Client: The target is a DUF1905 domain-containing protein from Actinomycetes.

Target sequence: MAEFEVDAPLWLTDNGSWVFLSLPFDLADEIDDLTRGRQGGFGSVRVEVTLGPSTWRTSLFPAKAQETYVLPVKKAVRTAAGVAPGDVVHVRLRLVDA

Starting minibinder: QKNKKQSLLFYLIANFDANSPEGKELLKDFIDIVEKGDPSGFYKYLTKKEREAMPEFVKQNGKGYKQELKKYSLEEVLESFVDAFALYLDENQ

Structure prediction before any mutation:
């Protein structure tokens, strides 16, 4: 059971539709090593995430432009934590078994 | 102009309620994507640009999402699919 903590800024997609954060390269490499051969659609990795008052399950996705995994942060979570694109947030990630 | 109109798909996922008629219809329409690779049932939820992009996204990724249904609920797979599509749009625009 692997668990990680990250501080990273939220960013908005160029078309304004969705919000992500990007993982540091060293964490992305470790996650890639731990999940090789077990990834889902679009190369995704299932995680449980804690951000402020919210804990939910979602996926990390490999992003070519960012050269790392990115984490989608849905509106309900952002509203509950009082955060917006541009803010640095603290998240705890736990890899979940496929 | 930095803020773009959010499509109905992204609005429905951001406000998703699996028990609503809208949520049930969205889940039903998603079945055709994962079972048949046919995104046409989603086009009513999409902007023109999104409709143009989705067939290739589904062609590249649809089998992976079908496999996820062995372990995850349809709702969980749908949410992951839409998150991935949002990233795909951002990287291919």
């Amino acid at each position: 059971m692997a668990e990680f903590e990250v501080d990273a800024p939220l960013w908005l997609t160029d078309n304004g539709s969705w919000v992500f954060l990007s993982l540091p390269f060293d964490l992305a490499d470790e996650i890639d090593d731990l999940t090789r051969g077990r990834q889902g659609g679009f190369g995704s990795v299932r995680v449980e995430v804690t951000l402020g008052p919210s804990t939910w399950r979602t996926s990390l996705f490999p992003a070519k432009a960012q050269e790392t995994y990115v984490l989608p942060v849905k509106k309900a979570v952002r509203t509950a934590a009082g955060v917006a694109p541009g803010d640095v947030v603290h998240v705890r990630l736990r890899l979940v078994d496929a | 102009q930095k803020n773009k109109k959010q499509s109905l798909l992204f609005y429905l996922i951001a406000n998703f309620d699996a028990n609503s008629p809208e949520g049930k219809e969205l889940l039903k329409d998603f079945i055709d994507i994962v079972e048949k690779g046919d995104p046409s049932g989603f086009y009513k939820y999409l902007t023109k640009k999104e409709r143009e992009a989705m067939p290739e996204f589904v062609k590249q990724n649809g089998k992976g999402y079908k496999q996820e249904l062995k372990k995850y609920s349809l709702e969980e797979v749908l949410e992951s699919f839409v998150d991935a599509f949002a990233l795909y749009l951002d990287e291919n625009q």

Consultant: Every structure and binding effect here is computed rather than measured.

Client: If F57A/E76Y/L87H/E91S were the only difference from the starting design, would predicted binding remain the same?

Consultant: No, it would fall sharply. Originally, binder Phe57 and Leu87 lie against target Phe42, and binder Glu91 hydrogen-bonds to the backbone of target Lys64 and Ala65. The variant has no reliable placement. Lost hydrophobic cover is a plausible cause, but no swap is isolated.

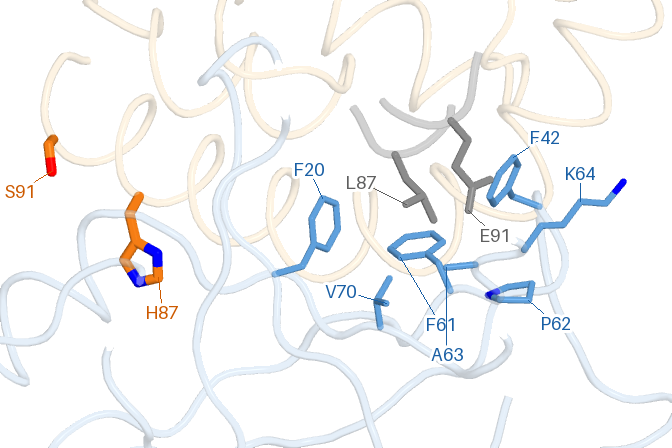
L87H/E91S on the earlier pose near target Phe42, Ala63 and Lys64, with old side chains gray, new ones orange and target residues blue. Dashes in these pictures mark polar contacts in a single prediction; a bond that most other predictions lack is treated as absent in the text.

Client: Is the L89R/D90S variant predicted to hold the target more tightly?

Consultant: Seemingly not; its grip loosens greatly, and its position becomes uncertain. Binder Leu89 only grazes target Asn15, but binder Asp90 touches target Thr13 and hydrogen-bonds to the Asp14 backbone. Serine may be too short to reach that loop.

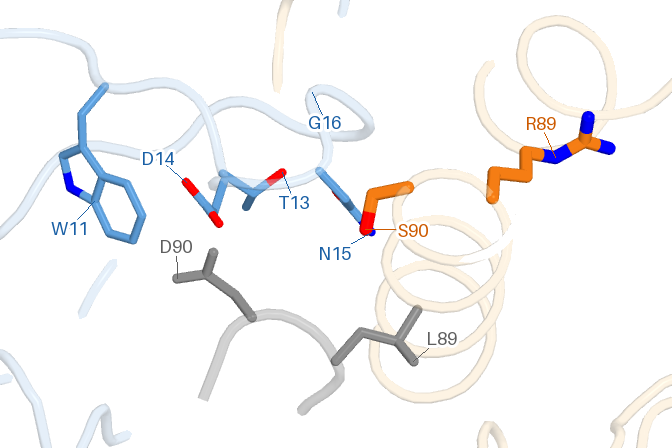
L89R/D90S on the earlier pose beside target Thr13, Asp14 and Asn15.

Client: In predicted binding, is D83F/A84L an improvement or a regression?

Consultant: A regression. Both larger helix 5 side chains still meet target Phe61, but phenylalanine cannot keep binder Asp83's hydrogen bond to target Trp18. Binder Phe57 and Asn61 also leave target Phe42, suggesting that the added bulk disturbs the fit.

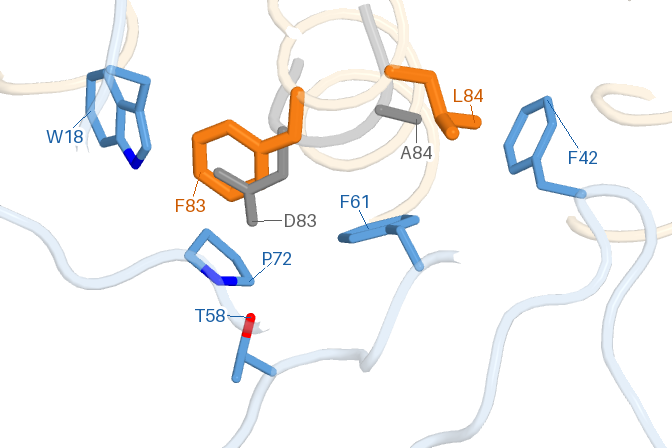
D83F/A84L among target Trp18, Phe42, Phe61 and Pro72.

Client: Is F57L/N61E a neutral change for predicted binding?

Consultant: No, it's very detrimental, leaving no dependable binding arrangement. Both original residues, on binder helix 4, rest against target Phe42. Trading a ring for leucine while adding a charge may suit that nonpolar surface poorly.

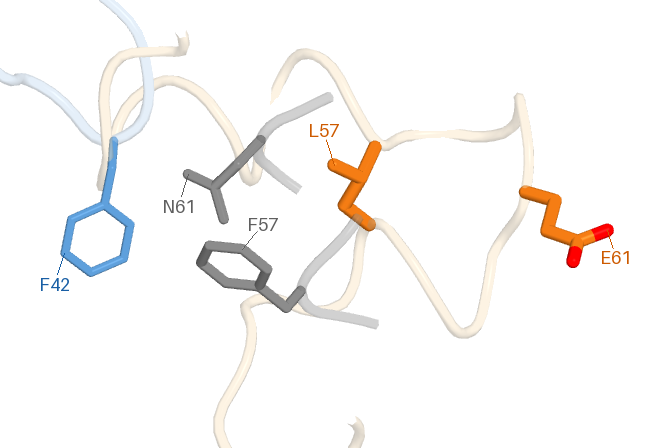
F57L/N61E on the earlier pose next to target Phe42.

Client: With K4E/Y72R/L89M/E91R, would predicted binding stay the same?

Consultant: No, it would drop steeply. Binder Arg72 still touches target Arg46, as tyrosine does, but brings like charges together, and that target residue loses its salt bridge to binder Glu68. Binder Arg91 gives up glutamate's backbone hydrogen bonds, while the other swaps remove only faint contacts.

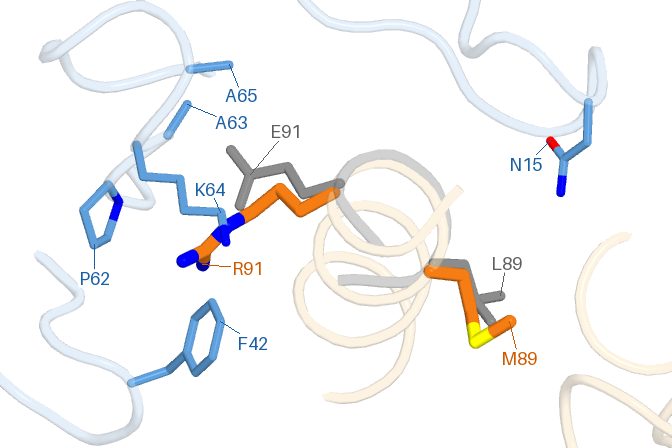
L89M/E91R near target Asn15, Lys64 and Ala65.

Client: Does K2Q/Q6N/F10H/A84F grip more tightly in the predictions?

Consultant: Seemingly not; it is far weaker and finds no convincing placement. In the current lead, still the starting design, binder Phe10 covers target Ser17 and Trp18, and binder Ala84 sits against target Phe42 and Phe61. A more polar ring at 10 or crowding at 84 could be responsible.

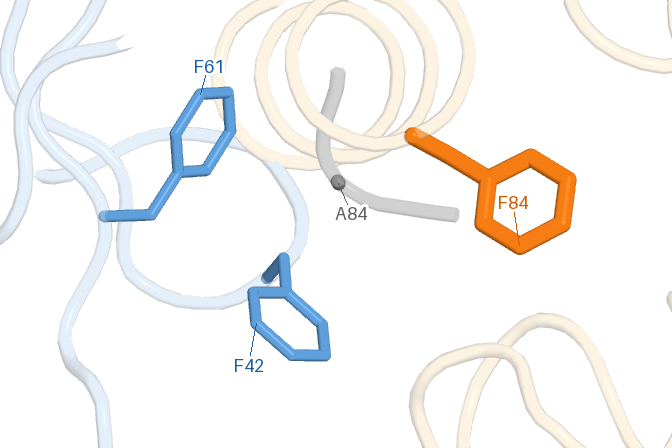
A84F on the earlier pose beside target Phe42 and Phe61.

Client: Is K4D/F57W/G64R/S80R a predicted improvement or regression?

Consultant: A large regression, with no trustworthy structure to inspect. The swaps enlarge binder Phe57 beside target Phe42, Gly64 near target Gly41, and Ser80, which hydrogen-bonds to target Ser59. Crowding is possible, though Asp4 could also put a negative charge near target Asp14.

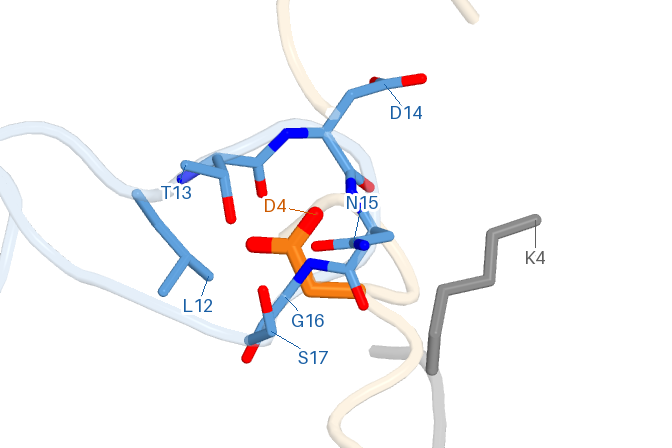
K4D on the earlier pose near target Asp14 and Asn15.

Client: Is Q6H/E91R expected to be neutral for binding?

Consultant: No, it's strongly detrimental. Binder His6 loses glutamine's hydrogen bond to the target Ser17 backbone, Arg91 makes no lasting contact, and Leu87 leaves target Phe42. Glutamate can accept hydrogen bonds from backbone NH groups, whereas arginine's side chain is a donor, which may explain part of the loss.

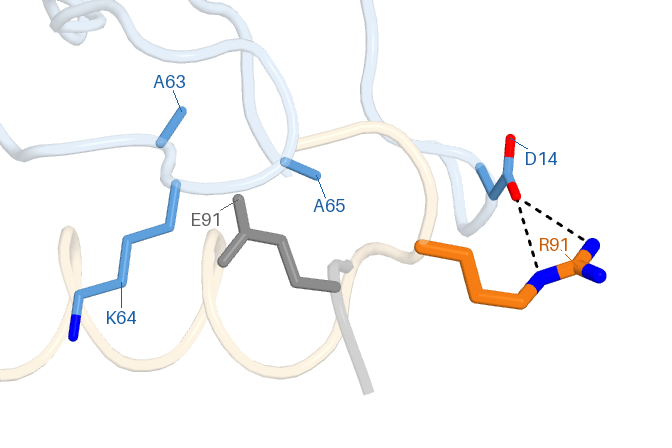
E91R near target Ala63, Lys64 and Ala65.

Client: Would K2Y/K4Q/F10T/K71I leave predicted binding unchanged?

Consultant: No, it would decrease greatly, with no clear docking position. The three binder lysines have little or no target contact to lose. That casts suspicion on removing binder Phe10's ring from target Ser17 and Trp18, without proving it.

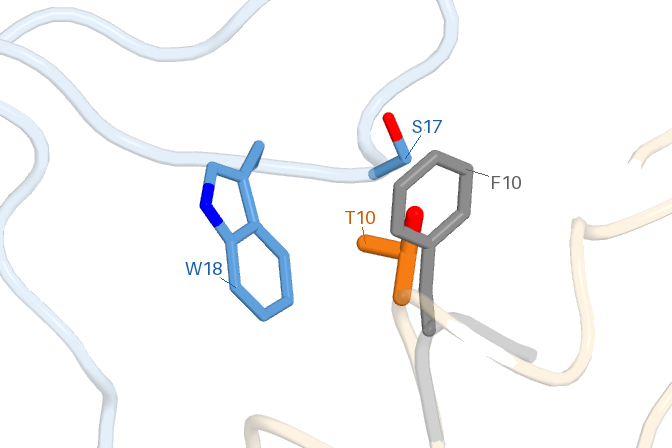
F10T on the earlier pose beside target Ser17 and Trp18.

Client: Is K2N/I13M/L87V/Y88K modelled to hold on more tightly?

Consultant: Seemingly not; its grip loosens considerably, and the binder shifts. Binder Met13 adds target Phe20 to the existing Trp18 contact, but Val87 loses leucine's contacts with target Phe42, Ala63 and Val70, and Lys88 makes none. Valine may be too short here. The salt bridge to target Arg46 also disappears.

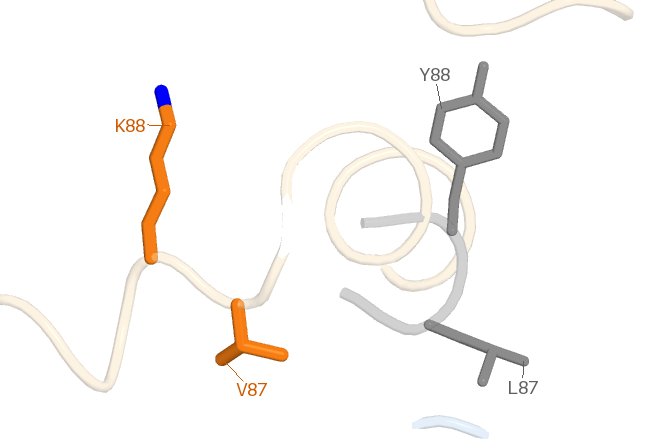
L87V/Y88K with the old binder laid onto the new pose and no target residue close enough to draw.

Client: For predicted binding, is S80N/L87R an improvement or a regression?

Consultant: A severe regression, and the complex cannot be modelled with confidence. Binder Leu87 occupies a nonpolar patch around target Phe42 and Val70, where burying arginine's charge would probably be costly. Asn80 might also disturb the hydrogen bond that serine makes with target Ser59.

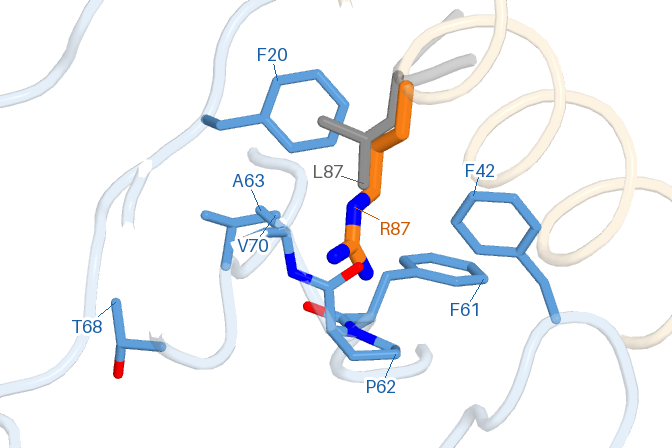
L87R on the earlier pose among target Phe42, Ala63 and Val70.

Client: Is Q6N/A86V/L87F/E91D neutral in the binding predictions?

Consultant: No, it's very detrimental. Binder Phe87 keeps leucine's partners and adds target Trp11 and Phe20, while Val86 stays against target Trp18. However, the shorter binder Asn6 and Asp91 lose their hydrogen bonds to the target backbone. The extra hydrophobic contact apparently cannot compensate, or is itself a poor fit.

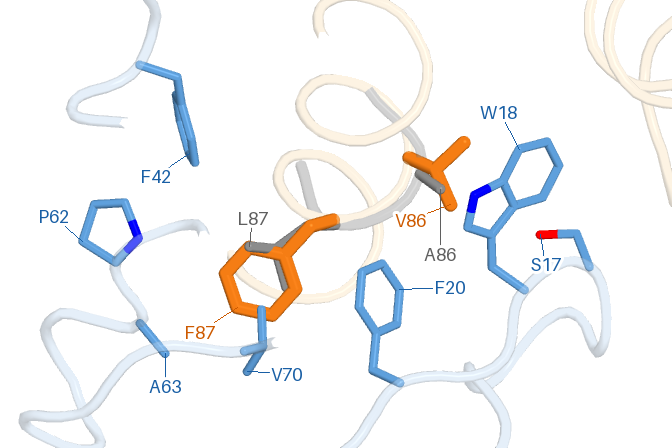
A86V/L87F among target Trp18, Phe20, Phe42 and Val70.

Client: Would predicted binding remain the same with F57I/Y72I/A86L/L87V?

Consultant: No, it would be far weaker, without a credible placement. The binder gives up the rings facing target Phe42 and Arg46, gains bulk beside target Trp18, and shortens Leu87. All the replacements are hydrophobic, so shape seems to matter as well as greasiness.

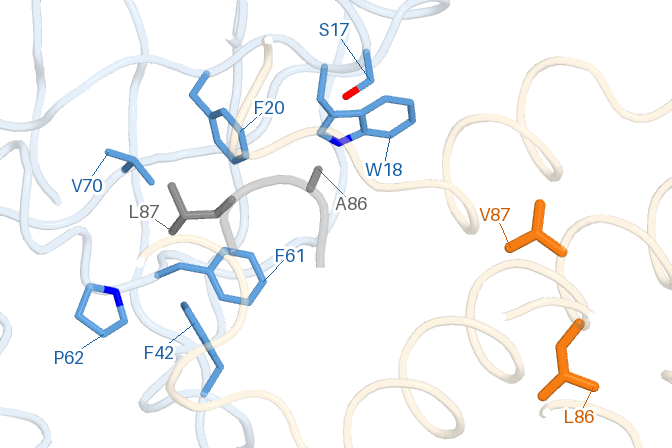
A86L/L87V on the earlier pose near target Trp18, Phe42 and Val70.

Client: Is F10Y/N61Y/G64E/D90Q predicted to hold the target more tightly?

Consultant: Seemingly yes, and it becomes the current lead. Binder Tyr10 preserves the contacts with target Ser17 and Trp18, and Tyr61 puts a ring against target Phe42. Binder Glu64 hydrogen-bonds to that phenylalanine's backbone, which glycine does not. Binder Gln90 keeps the backbone bond to target Asp14, adds another to the same residue and reaches target Trp11. Its length and neutrality plausibly suit that acidic spot, but the swaps share the credit.

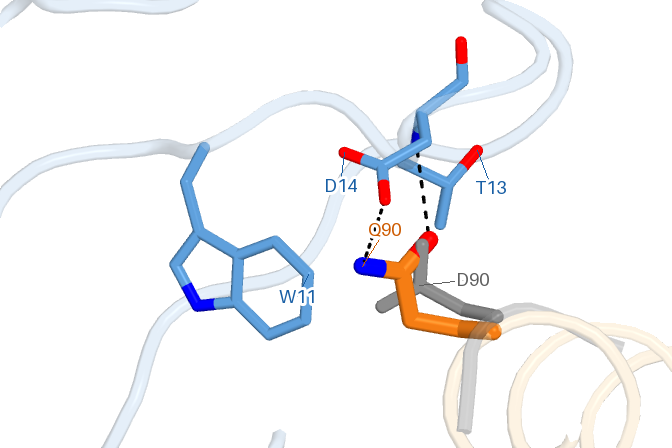
D90Q beside target Trp11, Thr13 and Asp14.

Client: Is A14E/Y65F a predicted improvement or regression over the current lead?

Consultant: An improvement, so both swaps carry forward. Binder Ala14 has no lasting contact in the previous lead, whereas Glu14 reaches target Trp18 and Lys75, hydrogen-bonding to the lysine's backbone. Binder Phe65 loses tyrosine's bond to target Gly41 but still covers Gly41 and Phe42. The new reach from helix 1 may outweigh that loss, though neither swap appears alone.

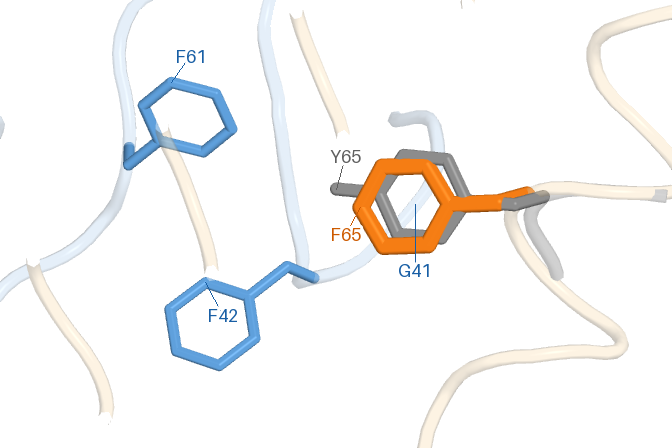
Y65F near target Gly41, Phe42 and Phe61.

Client: Is A86I/E91D neutral for predicted binding?

Consultant: No, it's detrimental. Binder Ile86 touches target Trp18 but loses alanine's contact with Phe20. Binder Asp91 keeps the backbone bonds to target Lys64 and Ala65 here, yet it and Leu87 both lose target Ala63. Extra bulk and shorter reach may together unsettle helix 5.

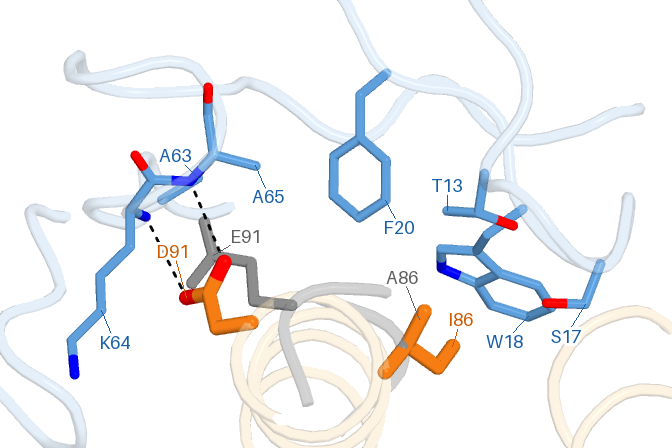
A86I/E91D near target Trp18, Phe20, Lys64 and Ala65.

Client: If D83N/A86G were the only difference from the current lead, would predicted binding remain the same?

Consultant: Yes, about the same, so the current lead stays. Binder Asn83 retains the hydrogen bond to target Trp18 and the contacts with Phe61 and Pro72, suggesting that the charge is dispensable. Binder Gly86 only brushes target Trp18 and Phe20, but a new bond from the binder Val82 backbone to target Trp18 may compensate.

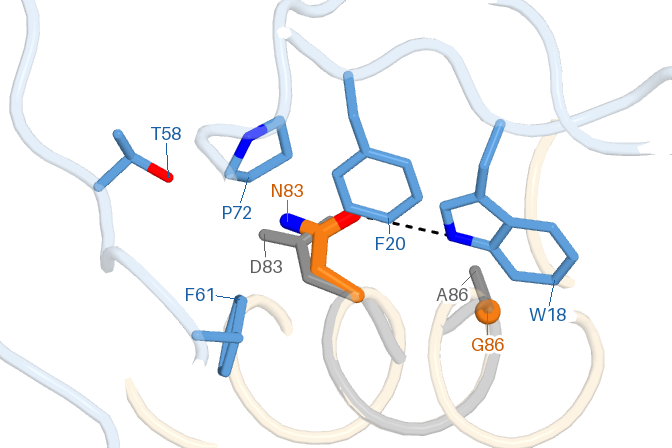
D83N/A86G among target Trp18, Phe20, Phe61 and Pro72.

Client: Is F65E/E68I/D83R/L87I expected to grip more tightly?

Consultant: Seemingly not; its grip loosens greatly. Binder Glu65 and Ile87 both lose target Phe42. Binder Ile68 cannot keep glutamate's hydrogen bonds to target Gly41 and Ser44 or its salt bridge with Arg46, and binder Arg83 loses the bond to target Trp18. Any of these losses could contribute.

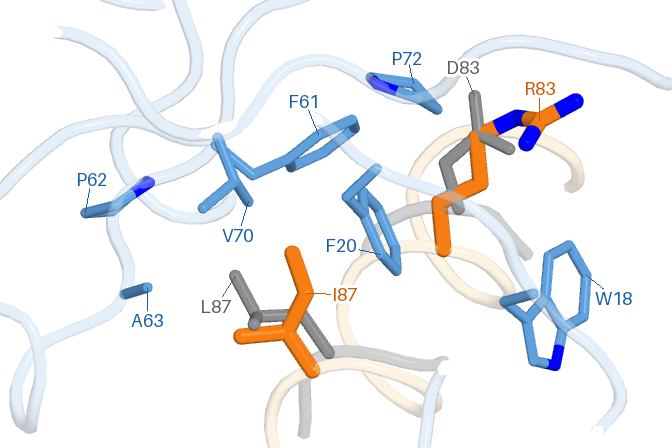
D83R/L87I among target Trp18, Phe61, Ala63 and Val70.

Client: In predicted binding, is Y10L/E68Q/V77T/E91Q an improvement or a regression?

Consultant: A regression. Binder Leu10 keeps tyrosine's partners, and Thr77 gives up only a faint contact. Binder Gln68 retains the bond to target Gly41 but loses Ser44 and Arg46, while binder Gln91 loses the bond to target Ala65. Neutralizing the glutamates may be the cost, even though binder Glu76 now pairs with target Arg46.

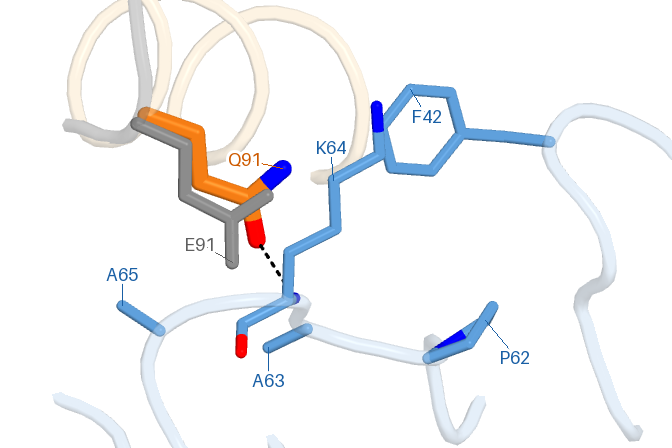
E91Q beside target Ala63, Lys64 and Ala65.

Client: Which design comes out best overall?

Consultant: The one carrying F10Y/A14E/N61Y/G64E/Y65F/D90Q, which has a confidently modelled interface and better predicted binding than the start.

Final sequence: QKNKKQSLLYYLIENFDANSPEGKELLKDFIDIVEKGDPSGFYKYLTKKEREAMPEFVKQYGKEFKQELKKYSLEEVLESFVDAFALYLQENQ

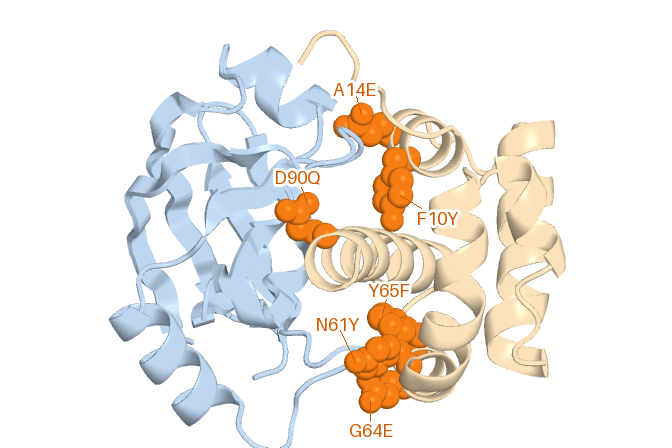
The whole final complex, with the target pale blue, the binder pale orange and side chains that differ from the start as orange spheres.

Client: What does this target want from a binder?

Consultant: The predictions favor hydrophobic cover over its exposed aromatic rings, although every variant combines swaps, so individual preferences are inferences. Around target Phe42, they favor aromatic residues at binder positions 57, 61 and 65, alanine at 84 and leucine at 87. Beside target Trp18, they favor a ring at binder 10, a small residue at 86, and aspartate or asparagine at 83 to accept a hydrogen bond.

Around that core, they favor polar side chains with enough reach: binder Glu14 for target Lys75, Glu64 for the target Phe42 backbone, Glu68 for target Ser44 and Arg46, Gln90 for target Asp14, and Glu91 for the backbone of target Lys64 and Ala65.

The changes to avoid, on these predictions, are added bulk at binder 83, 84 or 86, a positive charge facing target Arg46, and loss of the glutamates at binder 68 and 91. Every variant replacing binder Phe57 or Leu87 fares far worse, even with another hydrophobic residue, so the predictions favor keeping both.